The target was the alginate biosynthesis protein AlgF from Paracoccaceae.

Target sequence: MRNLSTGVIIAAIFCAKPGLTDTTDTGLYGTPPPADSVFIRWIGDDAPWSEPVWGSSLAERDLPANTYIAISAGFFTNISPGGYYSIIPIESAQVAIISEPPRERASKVHLILLNADDSDASVVVSGGGPGVIDEVAPKTAAIRAVNPVTATLQVVASHGSKEFDVTLRRGQNITFVVVGDDIMMIPNTFGPVVVAK

Starting minibinder sequence: SILAEIIQEMTKLFYELWKKRKEKLSKKEIQDFIDKKDKLKEKLLKEGKDDPDLQNYLNDFEIIEPFFNYIIEDQIKKNQ

Predicted structure:
């Protein structure tokens, strides 16, 4: 999955059983998902599964958290292949549905900020360093393609900030999430594929 | 807008179902969730019938609908 115009090229990748701490872009190590995939993930602490399974029907599995489910675009009337979406529970007892920006290249590190908060958020290099991802509006996401990096990054929100030590190799993607009083870092991983019945 | 309000209702309905996913819901409760989701989709299509923004709201609805249906199917299995 290398071209968003043809579906889920950039990050659509599978390992047999990722360890969930693996930040590896599956385009480097696994069989790509079907070309017609749409990628959707639930963000949260209450994962029903810790070991996503390639090829499982969605109807027969618990919903995995924090990992993309690859769903055939044929399941949808209005959704084109290659899109990335996050569903995030928020404090007003509802979910935010955030469309993620397209990935640039499979070989790059992509840093993603999902801002499910009510105020702008950003990512900077720690210690007064330069901006990495500029102000991201509420209920939106932003992406930055960077070279392989070892750094301490600071995610800044209206309620505070949090630092993360990152060491990322080519093809590794990570997501920062701002929601409520929380700031999290989640590796981009891929789980079950849902095919049309 | 009315379409945005419908999507907000859908996201709240989904959140409620998700919070209850580990409980065993009665057959009536399960059917009530299904009926509410179907009525919201019908209302979205009706109210959005000539609205140029309908597509964006349908996308949001369709993104969460498979997960809604997944939880419903799990609940049906619990009642077998």
């Amino acid at each position: 999955m290398r071209n968003l115009s043809t579906g889920v090229i950039i990050a659509a990748i599978f390992c047999a059983k990722p360890g969930l701490t693996d930040t590896t872009d599956t385009g480097l190590y696994g069989t790509p998902p079907p070309a017609d995939s749409v990628f959707i993930r639930w963000i949260g602490d209450d994962a029903p599964w810790s070991e996503p399974v390639w090829g499982s029907s969605l109807a027969e599995r618990d919903l995995p958290a924090n990992t993309y489910i690859a769903i055939s675009a044929g399941f949808f009337t209005n959704i084109s292949p290659g899109g990335y979406y996050s569903i995030i529970p928020i404090e007003s007892a509802q979910v935010a549905i955030i469309s993620e920006p397209p990935r640039e290249r499979a070989s790059k590190v992509h840093l993603i900020l999902l801002n499910a908060d009510d105020s702008d958020a950003s990512v900077v290099v720690s210690g007064g360093g330069p901006g990495v991802i500029d102000e991201v509006a509420p209920k939106t996401a932003a992406i930055r393609a960077v070279n392989p990096v070892t750094a301490t990054l600071q995610v800044v929100a209206s309620h505070g900030s949090k630092e993360f030590d990152v060491t990322l190799r080519r093809g590794q993607n990570i997501t920062f999430v701002v929601v409520g009083d929380d700031i999290m870092m989640i590796p981009n991983t891929f789980g079950p594929v849902v095919v049309a019945k | 807008s009315i379409l945005a309000e419908i999507i907000q209702e859908m996201t709240k309905l989904f959140y409620e179902l998700w919070k209850k996913r580990k409980e065993k819901l009665s057959k009536k409760e399960i059917q009530d969730f299904i009926d509410k989701k179907d009525k919201l989709k019908e209302k979205l299509l009706k109210e959005g019938k000539d609205d140029p923004d309908l597509q964006n709201y349908l996308n949001d609805f369709e993104i969460i609908e498979p997960f809604f249906n997944y939880i419903i199917e799990d609940q049906i299995k619990k009642n077998q």

No experiment stands behind the structures or binding outcomes described here; all are computed predictions.

Variant 1 changed the starting binder by D60N/E62A/P66D/I71V, all in helix 3. Binder D60 had rested against target I97 and P66 against target F76, while E62 had contacted target F76 and hydrogen-bonded to T77 and N78. Binder I71 had no consistent partner. What followed for predicted binding was severe impairment, so the starting design remained the incumbent. The variant could not be placed reliably on the target. Removing the E62 hydrogen bonds and setting a carboxylate beside an aromatic ring may both have contributed.

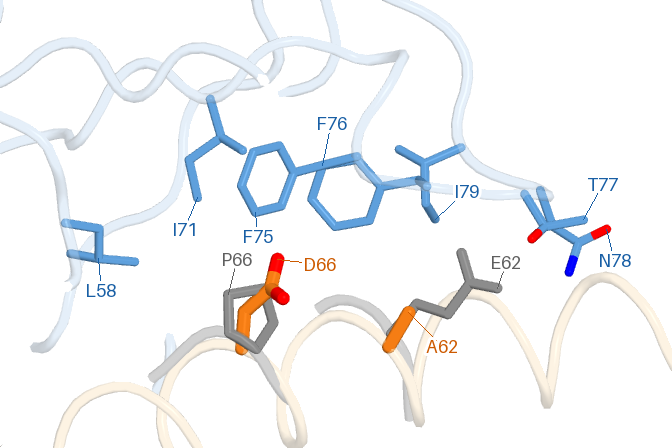
P66D and E62A laid onto the earlier pose near target F75, F76, T77 and N78, with old side chains in gray, new ones in orange and target residues in blue. Dashes in these pictures mark polar contacts in a single prediction; the description keeps to bonds found in a majority of the models.

Variant 2 carried Y15F/I63Y/F67D/K77D. Binder Y15, in helix 1, had touched target P89, A93, Q94 and V95. In helix 3, I63 had met target I40, I79, Y85, I87 and I97, F67 had met target I40, L63, I69, I71 and I87, and K77 had made no lasting contact. The modelled grip loosened greatly, and no dependable binding mode emerged. Burying aspartate among the aliphatic neighbors of F67 would probably be costly, although that substitution was not isolated.

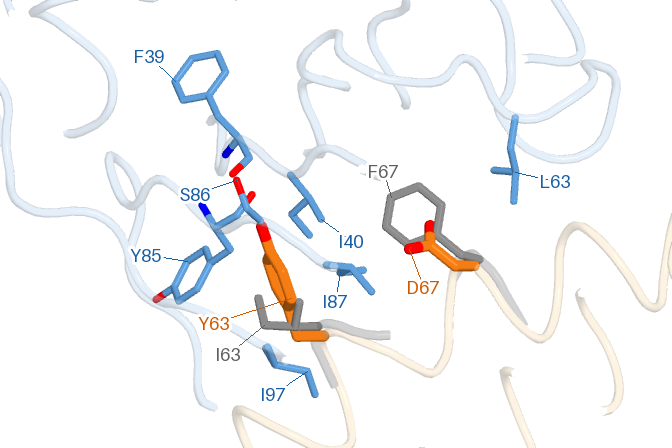
I63Y and F67D overlaid on the earlier pose, with target I40, L63, Y85, I87 and I97.

Variant 3, L58A/F67H, shortened a helix 3 leucine that had leaned on target N78 and replaced the phenylalanine on the target's aliphatic patch. The predicted consequence was much weaker binding, with the new contacts unresolved. Histidine is smaller and more polar than phenylalanine and may have covered the patch poorly, but the leucine truncation could also have mattered.

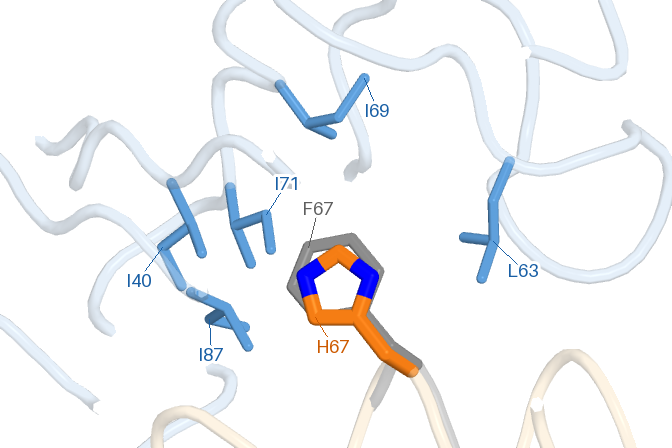
F67H on the earlier pose, among target I40, L63, I69, I71 and I87.

Variant 4 altered helix 1 with Q8E/T11V/K12L/F14M. Binder Q8 had grazed target Q94, K12 had lain against it, and T11 had hydrogen-bonded to it while touching target V95. Binder F14 had contacted target W42 and V95. The computed complex was far less tight than the incumbent's and had no well-defined geometry. Valine lacks the hydroxyl of threonine and methionine the ring of phenylalanine, so both polar and aromatic interactions may have suffered.

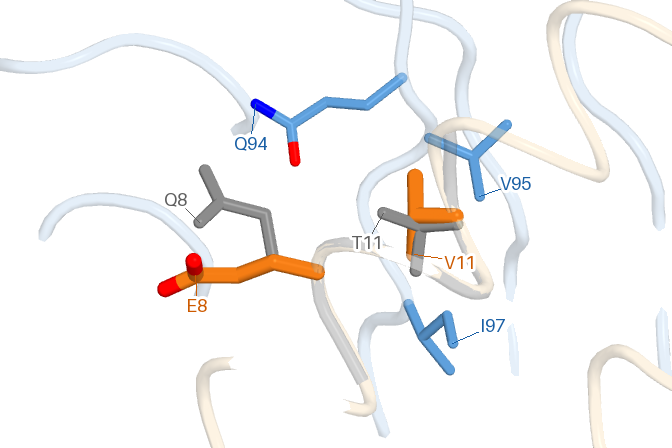
T11V and Q8E superposed on the earlier pose beside target Q94, V95 and I97.

Variant 5 introduced F14Y/I63L/F67Y/D74Y. Binder F14 had sat against target W42 and V95, and binder I63 and F67 had shared target I40 and I87, whereas D74 had no regular partner. The binder was predicted to hold the target much less firmly, and its position was uncertain. The interface substitutions were conservative, which suggested that this nonpolar surface might be sensitive to added hydroxyls or altered branching.

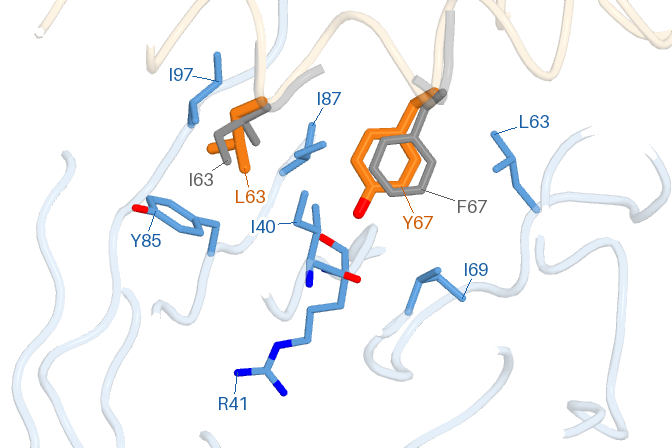
F67Y and I63L on the earlier pose, with target I40, I69, Y85 and I87.

Variant 6 comprised Q8A/F14W/Y15I/R21K. Binder Q8, F14 and Y15 had together covered target W42, P89 and A93 to V95, and the loop residue R21 had formed a salt bridge with target D46. Predicted binding went down sharply, leaving no trustworthy contacts to inspect. Lysine kept the positive charge, so enlarging one aromatic residue while removing the adjacent ring seemed the likelier cause.

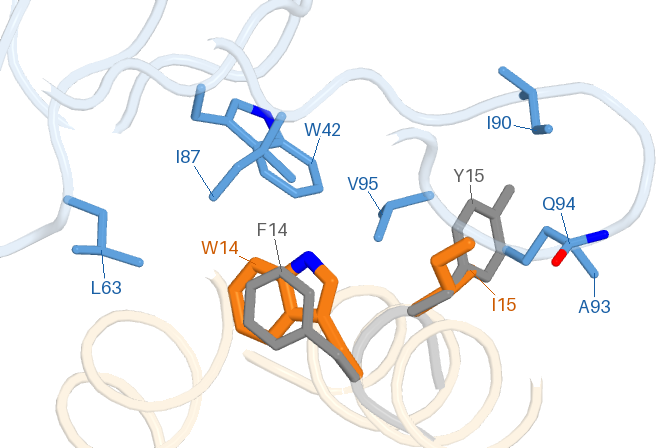
Y15I and F14W laid onto the earlier pose near target W42, A93, Q94 and V95.

Variant 7 changed the binder by Y15F/W18F/E62R/I63M. In helix 1, Y15 had lain near target V95 and W18 against target W42. In helix 3, E62 had engaged the target's F76 to N78 loop and I63 the neighboring hydrophobic strands. A large impairment of computed binding followed, without a credible docked arrangement. Arginine cannot accept hydrogen bonds as glutamate does, which offered one possible explanation among several.

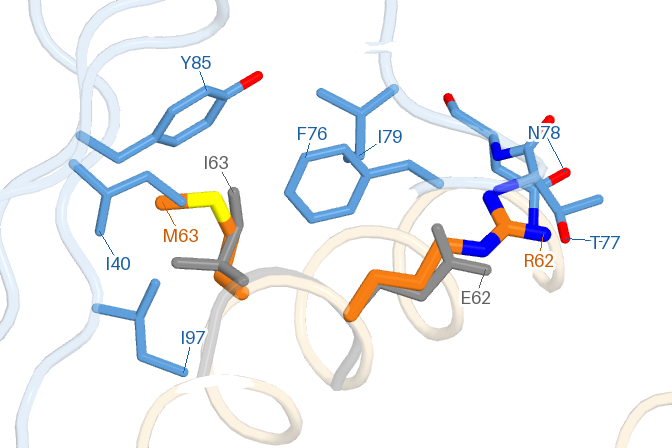
I63M and E62R overlaid on the earlier pose, with target F76, T77, N78, I79 and Y85.

Variant 8, T11R/F14Y, replaced the threonine that had hydrogen-bonded to target Q94 and the phenylalanine that had touched target W42 and V95. The predicted grip loosened markedly. The binder adopted a different pose, with R11 against target T189 and Y14 against target P187. The larger, more polar pair may have fitted the original site poorly, and the new contacts evidently did not compensate.

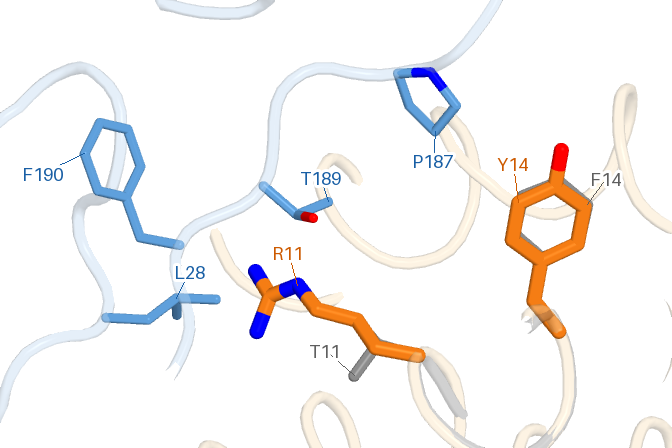
T11R and F14Y near target P187, T189 and F190, with the old binder laid onto the variant's pose.

Variant 9 carried Q8I/R21K/P66M/Y70R. Binder Q8 had brushed target Q94, R21 had paired with target D46, and P66 had met target F76. Binder Y70, in helix 3, had hydrogen-bonded to target D62 and rested on target D62 and L63. The consequence was greatly weakened binding in the model. No reliable complex was obtained, so contacts could not apportion the loss among these scattered changes.

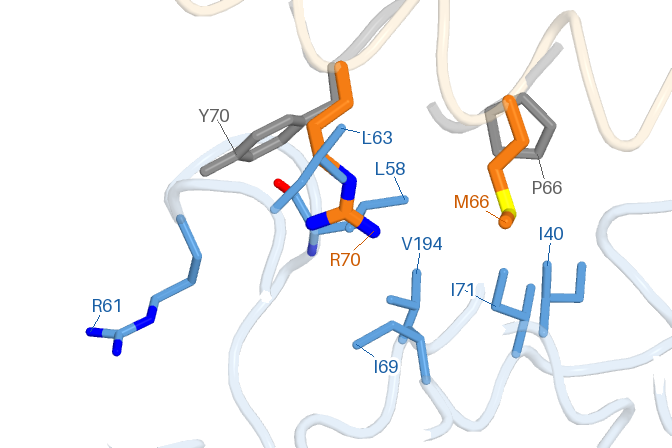
Y70R and P66M on the earlier pose, near target L58, R61, L63 and I71.

Variant 10 made two substitutions in helix 3, Q55E/E73K. Binder Q55 had hydrogen-bonded to target N78, while E73 had no persistent contact. The complex was predicted to be far less tight than the incumbent's, and its arrangement was unresolved. Glutamate lacks the amide donor of glutamine, which may have mattered, but so may the charge reversal at binder position 73.

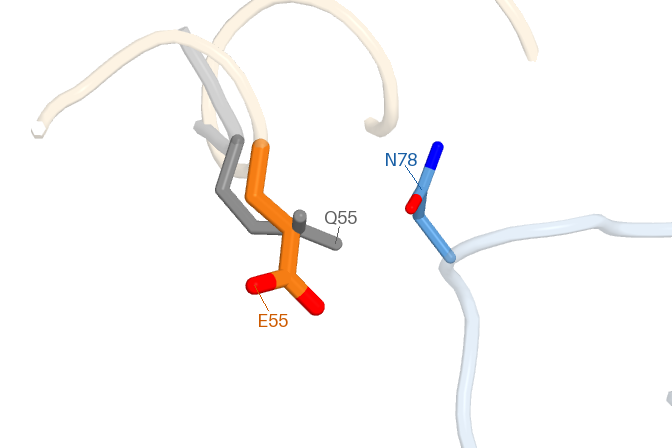
Q55E superposed on the earlier pose beside target N78.

Variant 11 introduced W18L/N59E/E62Y/Y70R. Binder W18 had contacted target W42 and N59 target I79, while E62 had hydrogen-bonded to target T77 and N78, and Y70 to target D62. The modelled binder held the target far less firmly and found no convincing position. Plausible liabilities included the missing carboxylate at binder position 62 and a new charge beside the nonpolar target I79.

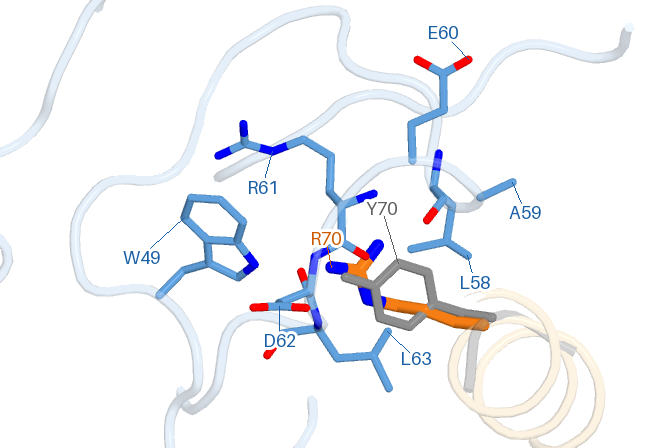
Y70R on the earlier pose, with target E60, R61, D62 and L63.

Variant 12, F67Y/Y70W, enlarged two rings in helix 3, one on the target's aliphatic patch and the other at target D62 and L63. Expected binding fell steeply, and new contacts could not be assigned. As in variant 5, a hydroxyl at binder position 67 may have been buried without a partner, although the bulk of tryptophan was another candidate.

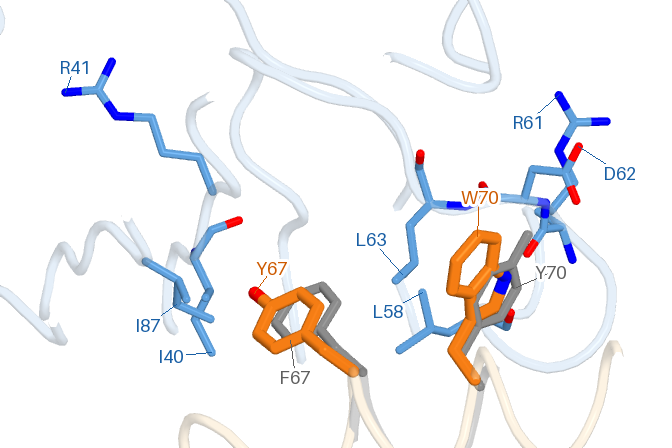
F67Y and Y70W overlaid on the earlier pose near target I40, D62, L63 and I87.

Variant 13 changed the binder by K12R/Q55M. Binder K12 had touched target Q94, and Q55 had hydrogen-bonded to target N78. What followed was a major predicted impairment. The pose shifted, neither new residue kept a stable contact, and binder E62 lost its hydrogen bonds to target N78. Together with variant 10, this suggested that the Q55 amide helped seat helix 3, though neither variant tested it alone.

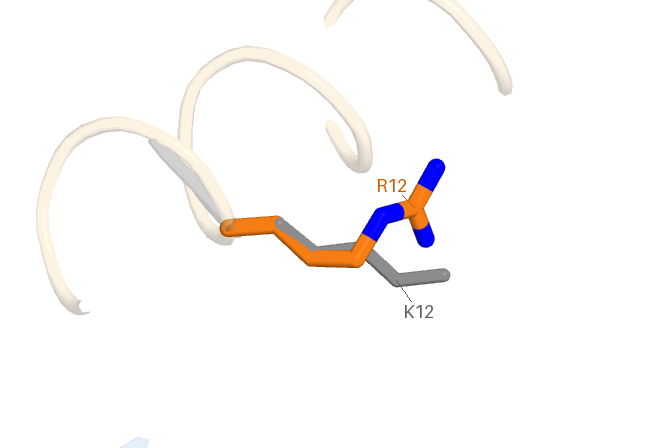
K12R with the old binder laid onto the variant's pose and no target residue near enough to be drawn.

Variant 14 comprised F14Y/E62L/F67V/Y70W. Binder F14 had met target W42 and V95, E62 the loop around target T77, F67 the aliphatic patch, and Y70 target D62 and L63. The computed grip slackened greatly, with no clear placement on the target. Leucine offers no side-chain hydrogen bonds and valine reaches less far than phenylalanine, so helix 3 may have lost two anchors together.

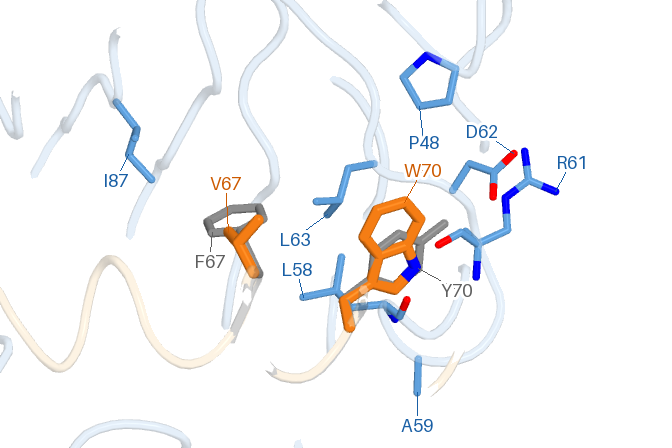
Y70W and F67V on the earlier pose, with target R61, D62, L63 and I87.

Variant 15, again made from the starting design, carried Y15F/P66L. Binder Y15 had contacted target P89, A93, Q94 and V95, and P66 only target F76. The predicted consequence was strengthened binding, and this variant became the incumbent. In a shifted pose, F15 lay against target W42, A93 and V95, and L66 reached target I71 and F75. Phenylalanine probably suited its nonpolar surroundings, while leucine offered greater reach and a backbone better suited to a helix than proline, but their contributions were not separated. Binder I63 lost target I97, and E62 lost its hydrogen bonds to target N78, so those interactions appeared dispensable here.

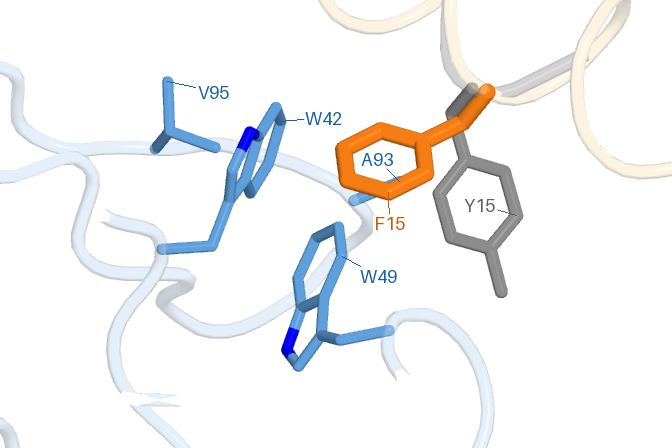
Y15F near target W42, A93 and V95, with the old binder laid onto the variant's pose.

Variant 16 added I7M/W18Y/K43R/Y70L to Y15F/P66L. In the incumbent, binder W18 had rested on target V53, and Y70 had only skimmed target L58, F75 and V194. Binder I7 in helix 1 and K43 in helix 2 had no consistent partners. The modelled complex was tighter than the incumbent's, and all four substitutions were kept. Binder L70 now lay against target R61, M7 grazed target I97, Y18 lightly touched target V53, and R43 remained without a partner. Leucine may have fitted the aliphatic stem of the target arginine, but these modest contact changes did not fully explain the gain.

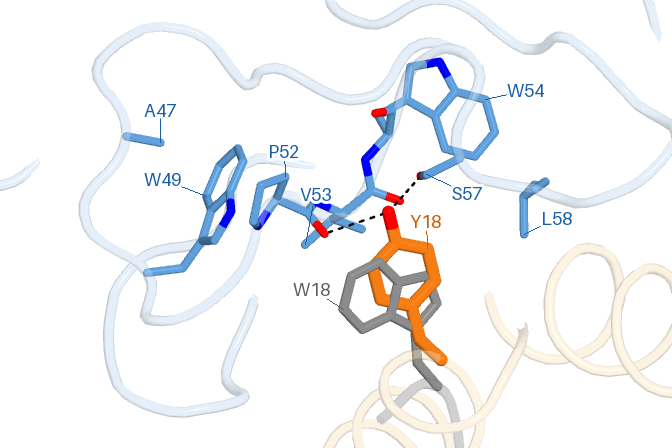
W18Y with target W49, P52, V53, W54 and L58.

The best design overall was variant 16, which carried I7M/Y15F/W18Y/K43R/P66L/Y70L and was predicted to bind far better than the start, with a confidently modelled interface.

Final sequence: SILAEIMQEMTKLFFELYKKRKEKLSKKEIQDFIDKKDKLKERLLKEGKDDPDLQNYLNDFEIIELFFNLIIEDQIKKNQ

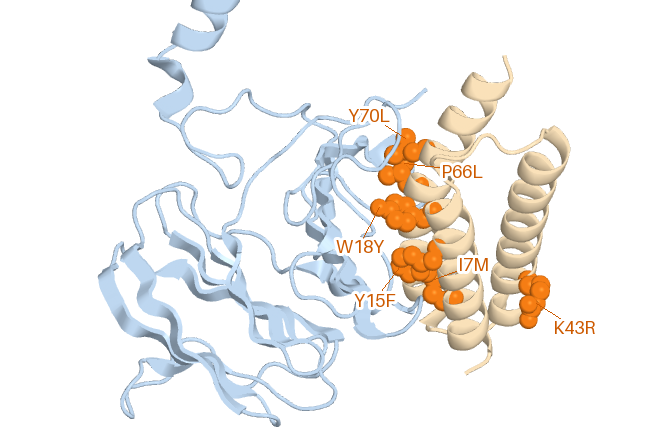
The whole final complex, with the target in pale blue, the binder in pale orange and side chains that differ from the start as orange spheres.

Overall, the predictions favored a hydrophobic face on binder helix 3. Binder I63, I64 and F67 covered the surface around target I40, W42 and I87, while L66 met target I71, F75 and F76 and L70 met target R61. Helix 1 supplied F14 against target W42, F15 against target A93 and V95, and the compact T11 against target Q94 and V95. Polar side chains were favored at the rim, where binder Q55 hydrogen-bonded to target N78 and E62 to target T77. Binder E73 and K77 formed salt bridges with target R61 and E60, respectively, although binder D74 and K77 also lay near like charges.

The predictions disfavored every variant that replaced binder T11, F14, Q55, E62, I63 or F67, even conservatively. Because substitutions always came in groups, no single position was proved essential. The favored course was to keep those residues, avoid adding charges or hydroxyls over the nonpolar patch, and extend nonpolar packing at its edges.